# Side-chain mutations in a minibinder against a transcriptional regulator

The binder covers a largely helical surface of its target, a transcriptional regulator, where nonpolar side chains lie among charged and polar ones. The binder has 76 residues and makes most of its contacts through helices 1 and 3.

Target sequence: MNMEEQNKQLEPTKSELEILQVLWEKGPSTVRTVNDELLKQKDVNYTTTLKLMQIMADKNILKRDESQMKHIYSVVEEEQDTKAHLLNKFVDAMYKGSASKLVMQLLGNKKTSQQDLQDIKDLLNKLEE

Starting binder sequence: SKSESLSALLLLLSKYADILLDLDDDGDDSIDRALRRGESYYREFASGAPDYSPSIVEFARRVHKPFAENLRRRRQ

Co-folded model of the target and the binder:
């Protein structure tokens, strides 16, 4: 299995990223817990969340523990790795893969906090590993 | 929080990338729809801005401009 195919399969959709954000914050959780958190932000029913989390498990984006009636879902990929992939997608689309062009745009903005700039630099460095 | 600010920014950037990658022709209707999609995503991000890091908000604003200009140049 080559990296090109795996990278394309692991890229989350918008709805999948929203579920990932909940699981990154809450840790391993049931569908009910995830759906309750999503309802704070948008109108979504339980069945929709259940189907999507099942699809994400089938796609190996989530792991599902079926040992008891209450299924527990957890993330396969660490938060920072997923975030780095999203940033790289944008760098590819807007700057033709030149992370230095994005960084130079950030460095030209005197209002950017050093911590936020460092967080973005850390994500970019992870991509080069 | 800081984590929420960065995640919201990355989601916005991912949506911009989707718009650019999904554009299948340079017809005026296609570009206009892409511009409206991008503006809608940006406004959704901005609705959370009071709780976000100011530098992340400014980063998003500075990126939206060249994104929109990229689309407008394609209208030729």
């Amino acid at each position: 299995m080559n990296m090109e195919e795996q990278n394309k399969q692991l890229e989350p959709t918008k709805s999948e990223l929203e579920i990932l954000q909940v699981l990154w914050e809450k840790g391993p959780s049931t569908v009910r817990t995830v759906n309750d958190e999503l309802l704070k932000q948008k109108d979504v029913n339980y069945t929709t969340t259940l189907k999507l989390m099942q699809i994400m498990a089938d796609k190996n984006i989530l792991k599902r523990d079926e040992s008891q009636m209450k299924h527990i879902y957890s993330v396969v990929e660490e938060e920072q790795d997923t975030k780095a992939h999203l940033l790289n997608k944008f760098v590819d689309a807007m700057y033709k893969g030149s992370a230095s062009k994005l960084v130079m745009q950030l460095l030209g903005n005197k209002k950017t906090s050093q911590q936020d700039l460092q967080d973005i630099k850390d994500l970019l460095n992870k991509l080069e590993e | 929080s800081k984590s929420e600010s960065l995640s919201a920014l990355l989601l916005l950037l991912s949506k911009y990338a989707d718009i650019l990658l999904d554009l299948d022709d340079d017809g005026d209707d296609s570009i206009d729809r892409a511009l409206r999609r991008g503006e809608s995503y940006y406004r959704e991000f901005a609705s959370g801005a009071p709780d976000y890091s100011p530098s992340i908000v400014e980063f998003a604003r500075r990126v939206h401009k060249p994104f929109a200009e990229n689309l407008r140049r394609r209208r030729q």

All structures and all gains or losses in binding are computed, and none has been checked by experiment. Each mutant is built from and compared with the incumbent, the best design so far.

## 1. Positions 2 and 63

The first mutant has arginine in place of Lys2, which has no stable target contact, and alanine in place of Val63, which rests against target Phe90. The predicted effect is negative, and no reliable complex emerges. Alanine may be too small to cover Phe90, although the mutations are not separated here.

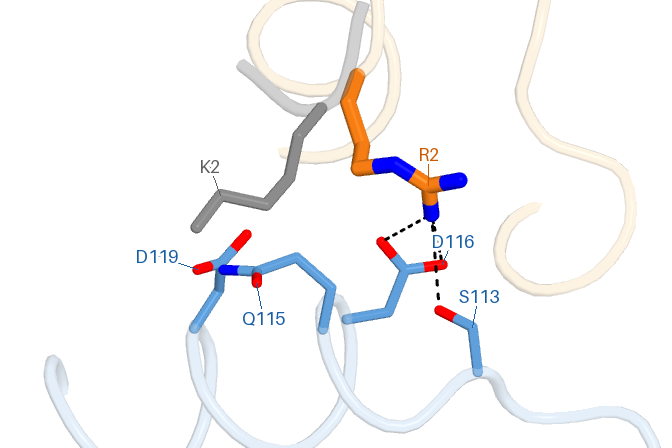
Arginine in place of binder Lys2 near target Gln115, Asp116 and Asp119, with the old side chain gray, the new one orange and target residues blue. Dashes in these pictures mark polar contacts in a single prediction; the text follows the consensus of the predictions, so the two can differ.

## 2. Position 63

Leucine in place of Val63 enlarges the helix 3 side chain facing target Phe90. This is expected to enhance affinity greatly, and the mutant becomes the incumbent. Leu63 keeps Phe90 and also reaches target Leu102, Gln105 and Leu106, probably filling a largely hydrophobic space that valine leaves open.

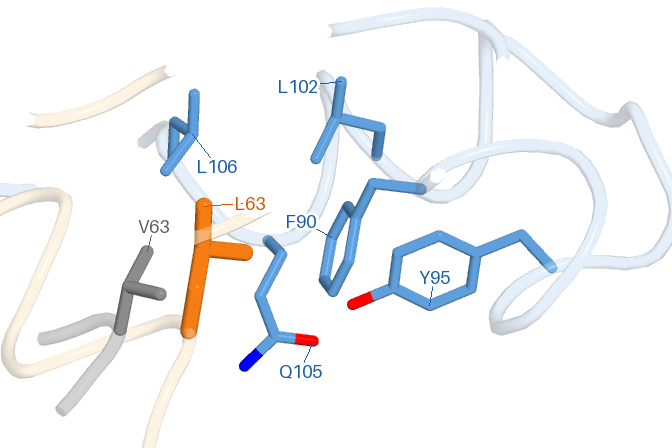
Leucine in place of binder Val63, with target Phe90, Leu102, Gln105 and Leu106.

## 3. Position 66

Glutamate in place of Pro66 removes a helix 3 ring that touches target Met94 and Gln105. The mutation is predicted to be deleterious and is dropped. Glu66 retains only Gln105, which suggests that a carboxylate is a poor partner for the nonpolar methionine.

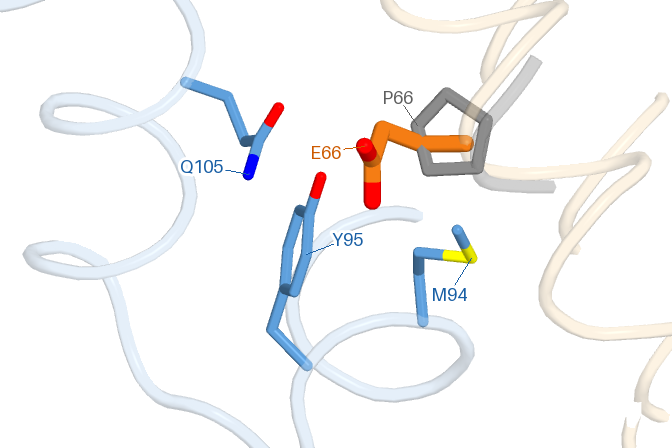
Glutamate in place of binder Pro66, with target Met94, Tyr95 and Gln105.

## 4. Position 20

Isoleucine in place of Leu20 alters the branching of a helix 1 residue lying against target Ala93 and Met94. The change is predicted to be neutral, so leucine stays. Ile20 keeps both partners, as suits a side chain of similar size and hydrophobicity.

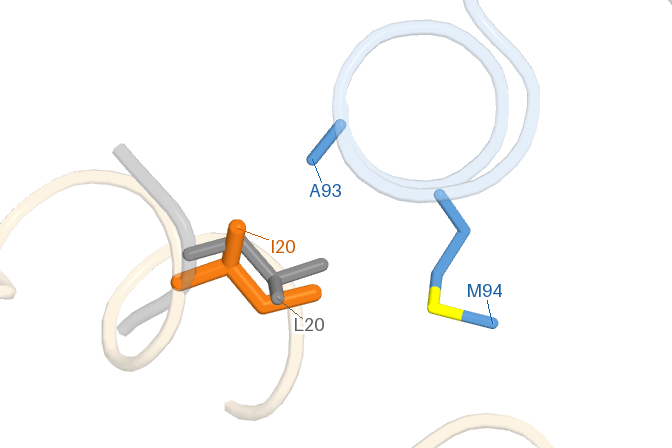
Isoleucine in place of binder Leu20, with target Ala93 and Met94.

## 5. Positions 2 and 7

This mutant carries arginine in place of Lys2 and threonine in place of Ser7. In the incumbent, Lys2 forms a salt bridge with target Asp119, while Ser7 touches target Leu17 and hydrogen-bonds to target Gln21. The pair is expected to help, and both mutations are carried forward.

Arg2 bridges target Asp116 as well as Asp119 and lies along target Gln115. Thr7 preserves the Leu17 contact and the hydrogen bond, and binder Ser3 gains a hydrogen bond to target Lys83. Arginine's broad guanidinium group plausibly suits the neighbouring aspartates, but neither mutation can be credited alone.

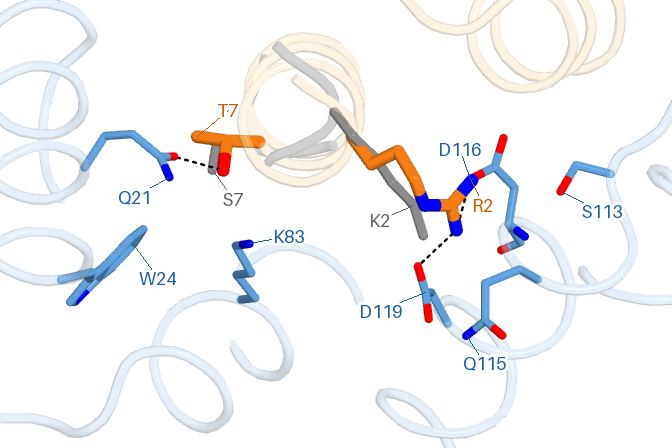
Threonine in place of binder Ser7 and arginine in place of Lys2, with target Gln21, Lys83, Asp116 and Asp119.

## 6. Position 66

Glutamate in place of Pro66 is tested on the new incumbent, where proline still meets target Met94 and Gln105. It is again expected to hurt and is not kept. The Met94 contact disappears and binder Leu63 loses target Gln105, so the disturbance may extend to neighbouring packing.

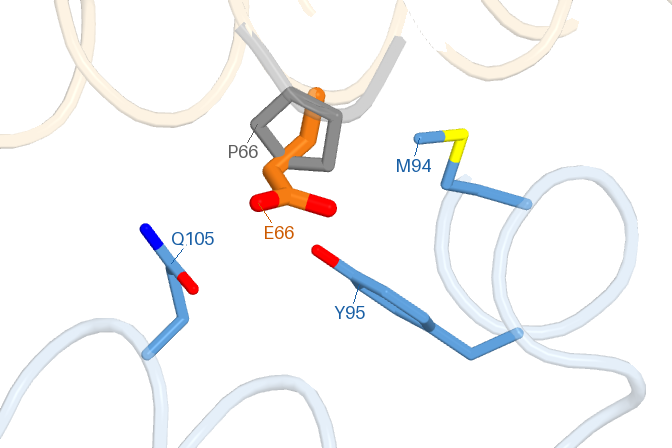
Glutamate in place of binder Pro66, beside target Met94 and Gln105.

## 7. Positions 58 and 67

Helix 3 receives methionine in place of Glu58 and tyrosine in place of Phe67, residues that only graze target Asn109 and Met94, respectively. The combination is predicted to be harmless but offers no gain, and the incumbent stands. Met58 settles against Asn109, while Tyr67 remains marginal. Both positions may be too peripheral for these changes to matter.

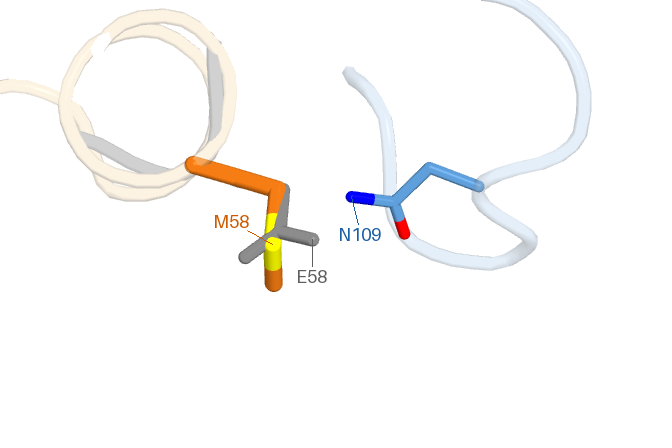
Methionine in place of binder Glu58, with target Asn109.

## 8. Positions 13 and 20

Helix 1 takes methionine in place of Leu13, which contacts target Phe90, and asparagine in place of Leu20, which covers target Ala93 and Met94. The predicted effect is strongly negative, and the mutant, whose placement on the target is uncertain, is discarded. A polar amide probably suits this nonpolar patch poorly, though Met13 may also contribute.

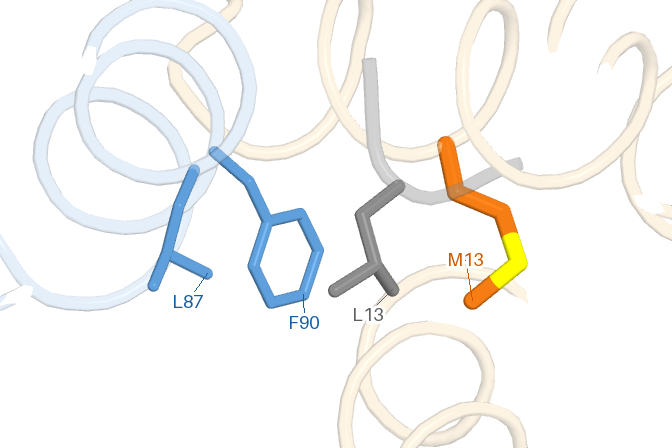
Methionine in place of binder Leu13, overlaid on the earlier design's pose, with target Leu87 and Phe90.

## 9. Position 70

Glutamate in place of Asn70 adds a charge to a helix 3 residue touching target Met94. It is expected to reduce affinity sharply, so asparagine remains. Glu70 still touches Met94, but binder Arg62 loses its hydrogen bond to the backbone of target Leu107, and some helix 1 contacts lapse. Charge beside the methionine may be costly enough to shift the binder.

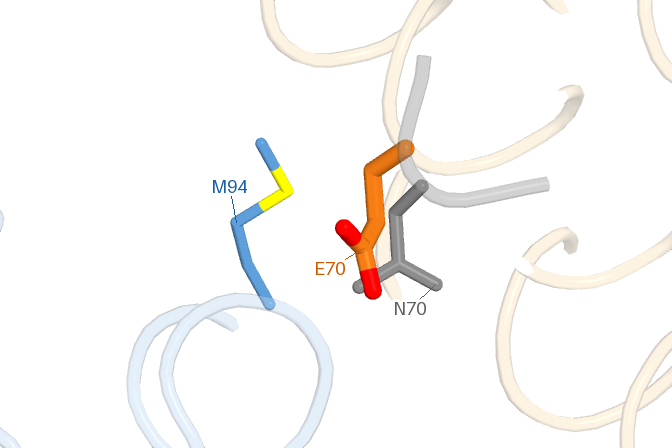
Glutamate in place of binder Asn70, with target Met94.

## 10. Positions 14 and 44

The mutations are tryptophan in place of Ser14, which hydrogen-bonds to target Glu11, and tyrosine in place of Glu44, a helix 2 residue salt-bridged to target Lys14. Together they are predicted to be very harmful and are rejected. Trp14 lies against target Glu11, Pro12 and Leu86, and Tyr44 against target Lys14, but both polar bonds vanish and binder Pro66 loses its partners. The added bulk may unseat the binder.

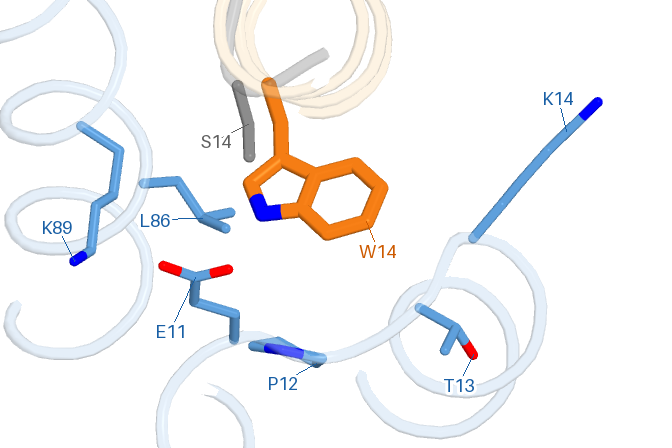
Tryptophan in place of binder Ser14, with target Glu11, Pro12, Leu86 and Lys89.

## 11. Position 9

Glutamate in place of Leu9 changes a helix 1 residue that only brushes target Ile120. This is expected to hurt badly, and leucine is retained. No dependable binding mode is found. So slight a contact does not explain the result; Leu9 might instead support the binder's own fold.

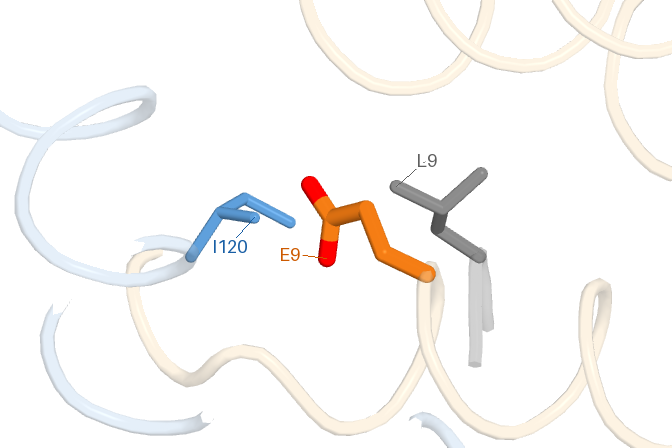
Glutamate in place of binder Leu9, overlaid on the earlier design's pose, with target Ile120.

## 12. Position 66

Lysine in place of Pro66 puts a positive charge at the position touching target Met94 and Gln105. The mutation is predicted to be highly deleterious and is dropped. Its complex cannot be modelled with confidence. Since both charges fare poorly, the site probably favors proline's compact, uncharged ring or the helix shape it imposes.

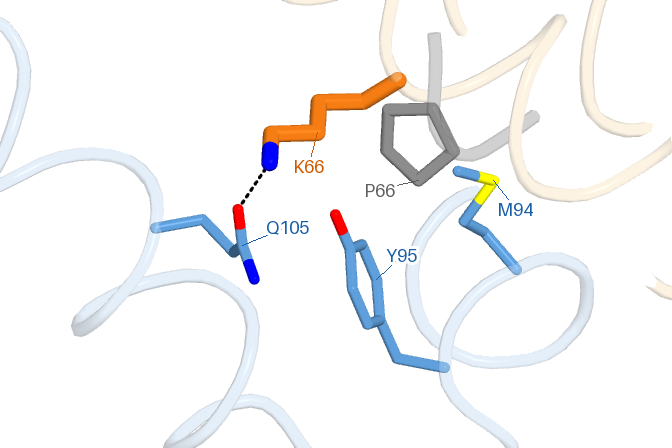
Lysine in place of binder Pro66, with target Met94, Tyr95 and Gln105.

## 13. Positions 16 and 20

This mutant combines methionine in place of Tyr16, which lies against target Phe90, with isoleucine in place of Leu20, over target Ala93 and Met94. A large negative effect is predicted, and neither is adopted. Both residues keep their partners, but binder Glu4, Thr7 and Leu10 lose contacts. Ile20 alone was neutral in an earlier incumbent, so loss of the aromatic ring beside Phe90 is the likelier cause.

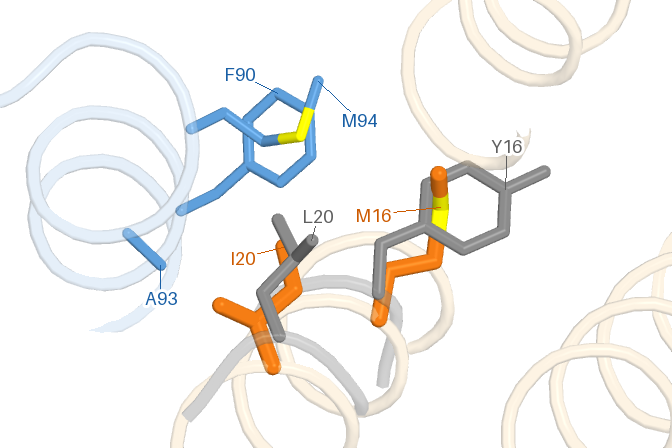
Isoleucine in place of binder Leu20 and methionine in place of Tyr16, with target Phe90, Ala93 and Met94.

## 14. Positions 4 and 7

Valine in place of Glu4 accompanies glutamate in place of Thr7. Glu4 touches target Gln21 and hydrogen-bonds to target Gln41, despite nearby target Glu25; Thr7 engages target Leu17 and Gln21. The pair is expected to reduce affinity and is not retained.

Val4 hardly reaches Gln21. Glu7 gains a salt bridge to target Lys83 but sits near the like charge of target Glu79. Binder Ser3 loses hydrogen bonds and Arg2 loses target Asp116, so the new bridge probably cannot repay the disrupted polar network.

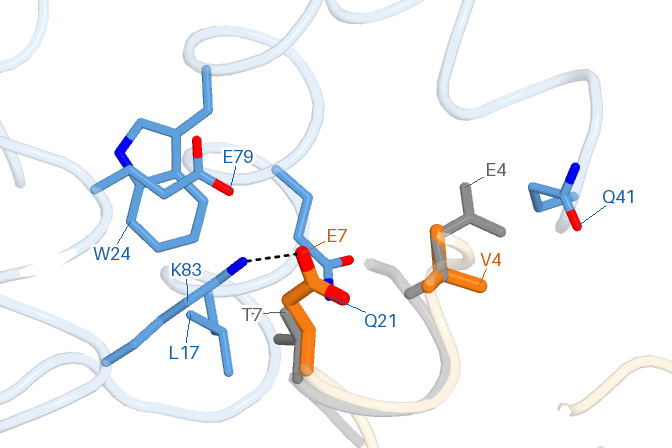
Glutamate in place of binder Thr7 and valine in place of Glu4, with target Gln21, Gln41, Glu79 and Lys83.

## 15. Position 44

Alanine in place of Glu44 removes the carboxylate paired with target Lys14. The predicted effect is neutral, and the incumbent is unchanged. Ala44 has no lasting target contact, so the salt bridge appears dispensable, perhaps because water competes for it. Its loss alone is therefore unlikely to explain mutant 10.

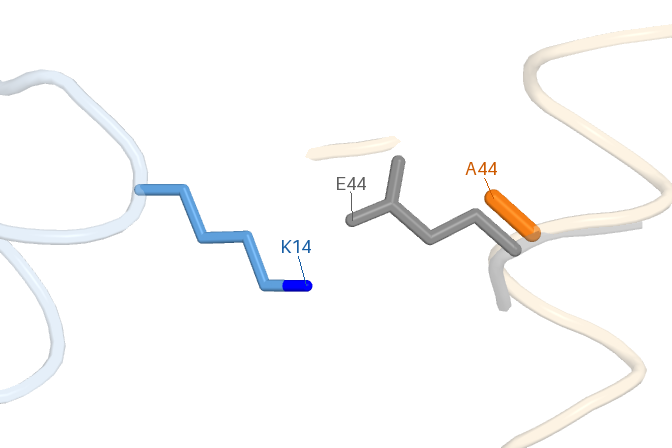
Alanine in place of binder Glu44, with target Lys14.

## 16. Positions 10 and 66

Threonine in place of Leu10, which nestles among target Lys83, Leu86, Leu87 and Leu123, joins lysine in place of Pro66, beside target Met94 and Gln105. The mutant is predicted to be severely harmful and is set aside. No trustworthy complex results. Threonine may underfill the leucine-lined site, but Lys66 alone gives a similar outcome, leaving the effect of Thr10 unknown.

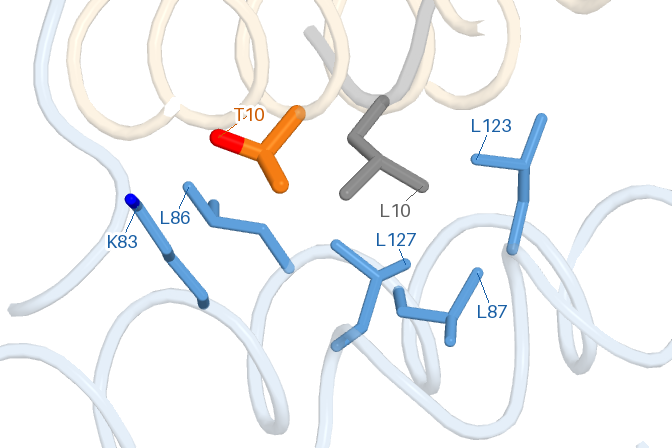
Threonine in place of binder Leu10, with target Lys83, Leu86, Leu87 and Leu123.

## 17. Positions 63 and 67

Valine in place of Leu63, which spans target Phe90, Leu102, Gln105 and Leu106, is paired with tryptophan in place of Phe67, which skims target Met94. This is expected to hurt greatly, and the incumbent holds. Val63 reaches only Phe90, while Trp67 meets Met94 and binder Pro66 loses it. Reversing the leucine mutation could account for the decline, though tryptophan may add to it.

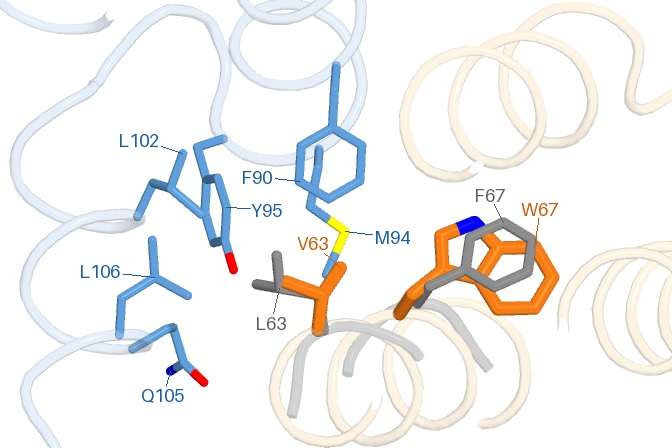
Valine in place of binder Leu63 and tryptophan in place of Phe67, with target Phe90, Met94, Leu102 and Leu106.

## The final design and what the target favors

The best design is mutant 5, carrying Arg2, Thr7 and Leu63. It is predicted to bind far better than the starting design, with a confidently modelled interface.

Final binder sequence: SRSESLTALLLLLSKYADILLDLDDDGDDSIDRALRRGESYYREFASGAPDYSPSIVEFARRLHKPFAENLRRRRQ

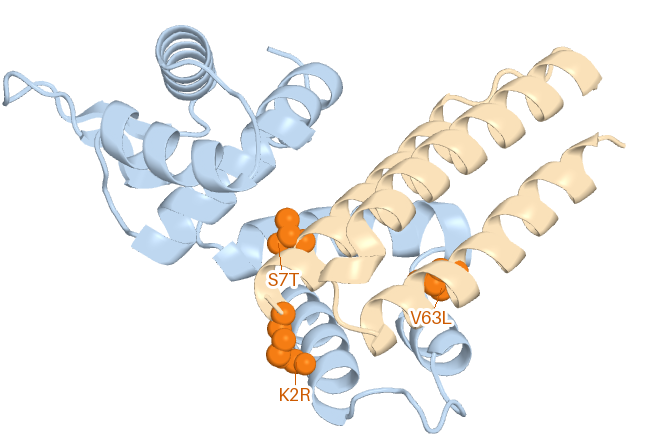
The whole final complex, with the target pale blue, the binder pale orange and side chains that differ from the start as orange spheres.

The predictions favor close nonpolar coverage of target Phe90, Met94 and their neighbours. The clearest preference is for leucine at binder position 63, long enough to reach target Leu102 and Leu106. They also support proline at 66, leucine or isoleucine at 20 and, less directly, an aromatic ring at 16. Binder Leu10, Leu13 and Phe59 supply further hydrophobic contacts, though their individual value is untested.

At the polar margin, the predictions favor binder Arg2 and Thr7 together, facing the target's aspartates and Gln21, while the salt bridge from binder Glu44 appears optional. They argue against charge at binder positions 66 and 70 near target Met94, glutamate at 9, a smaller residue at 63, and bulky aromatics introduced together at 14 and 44.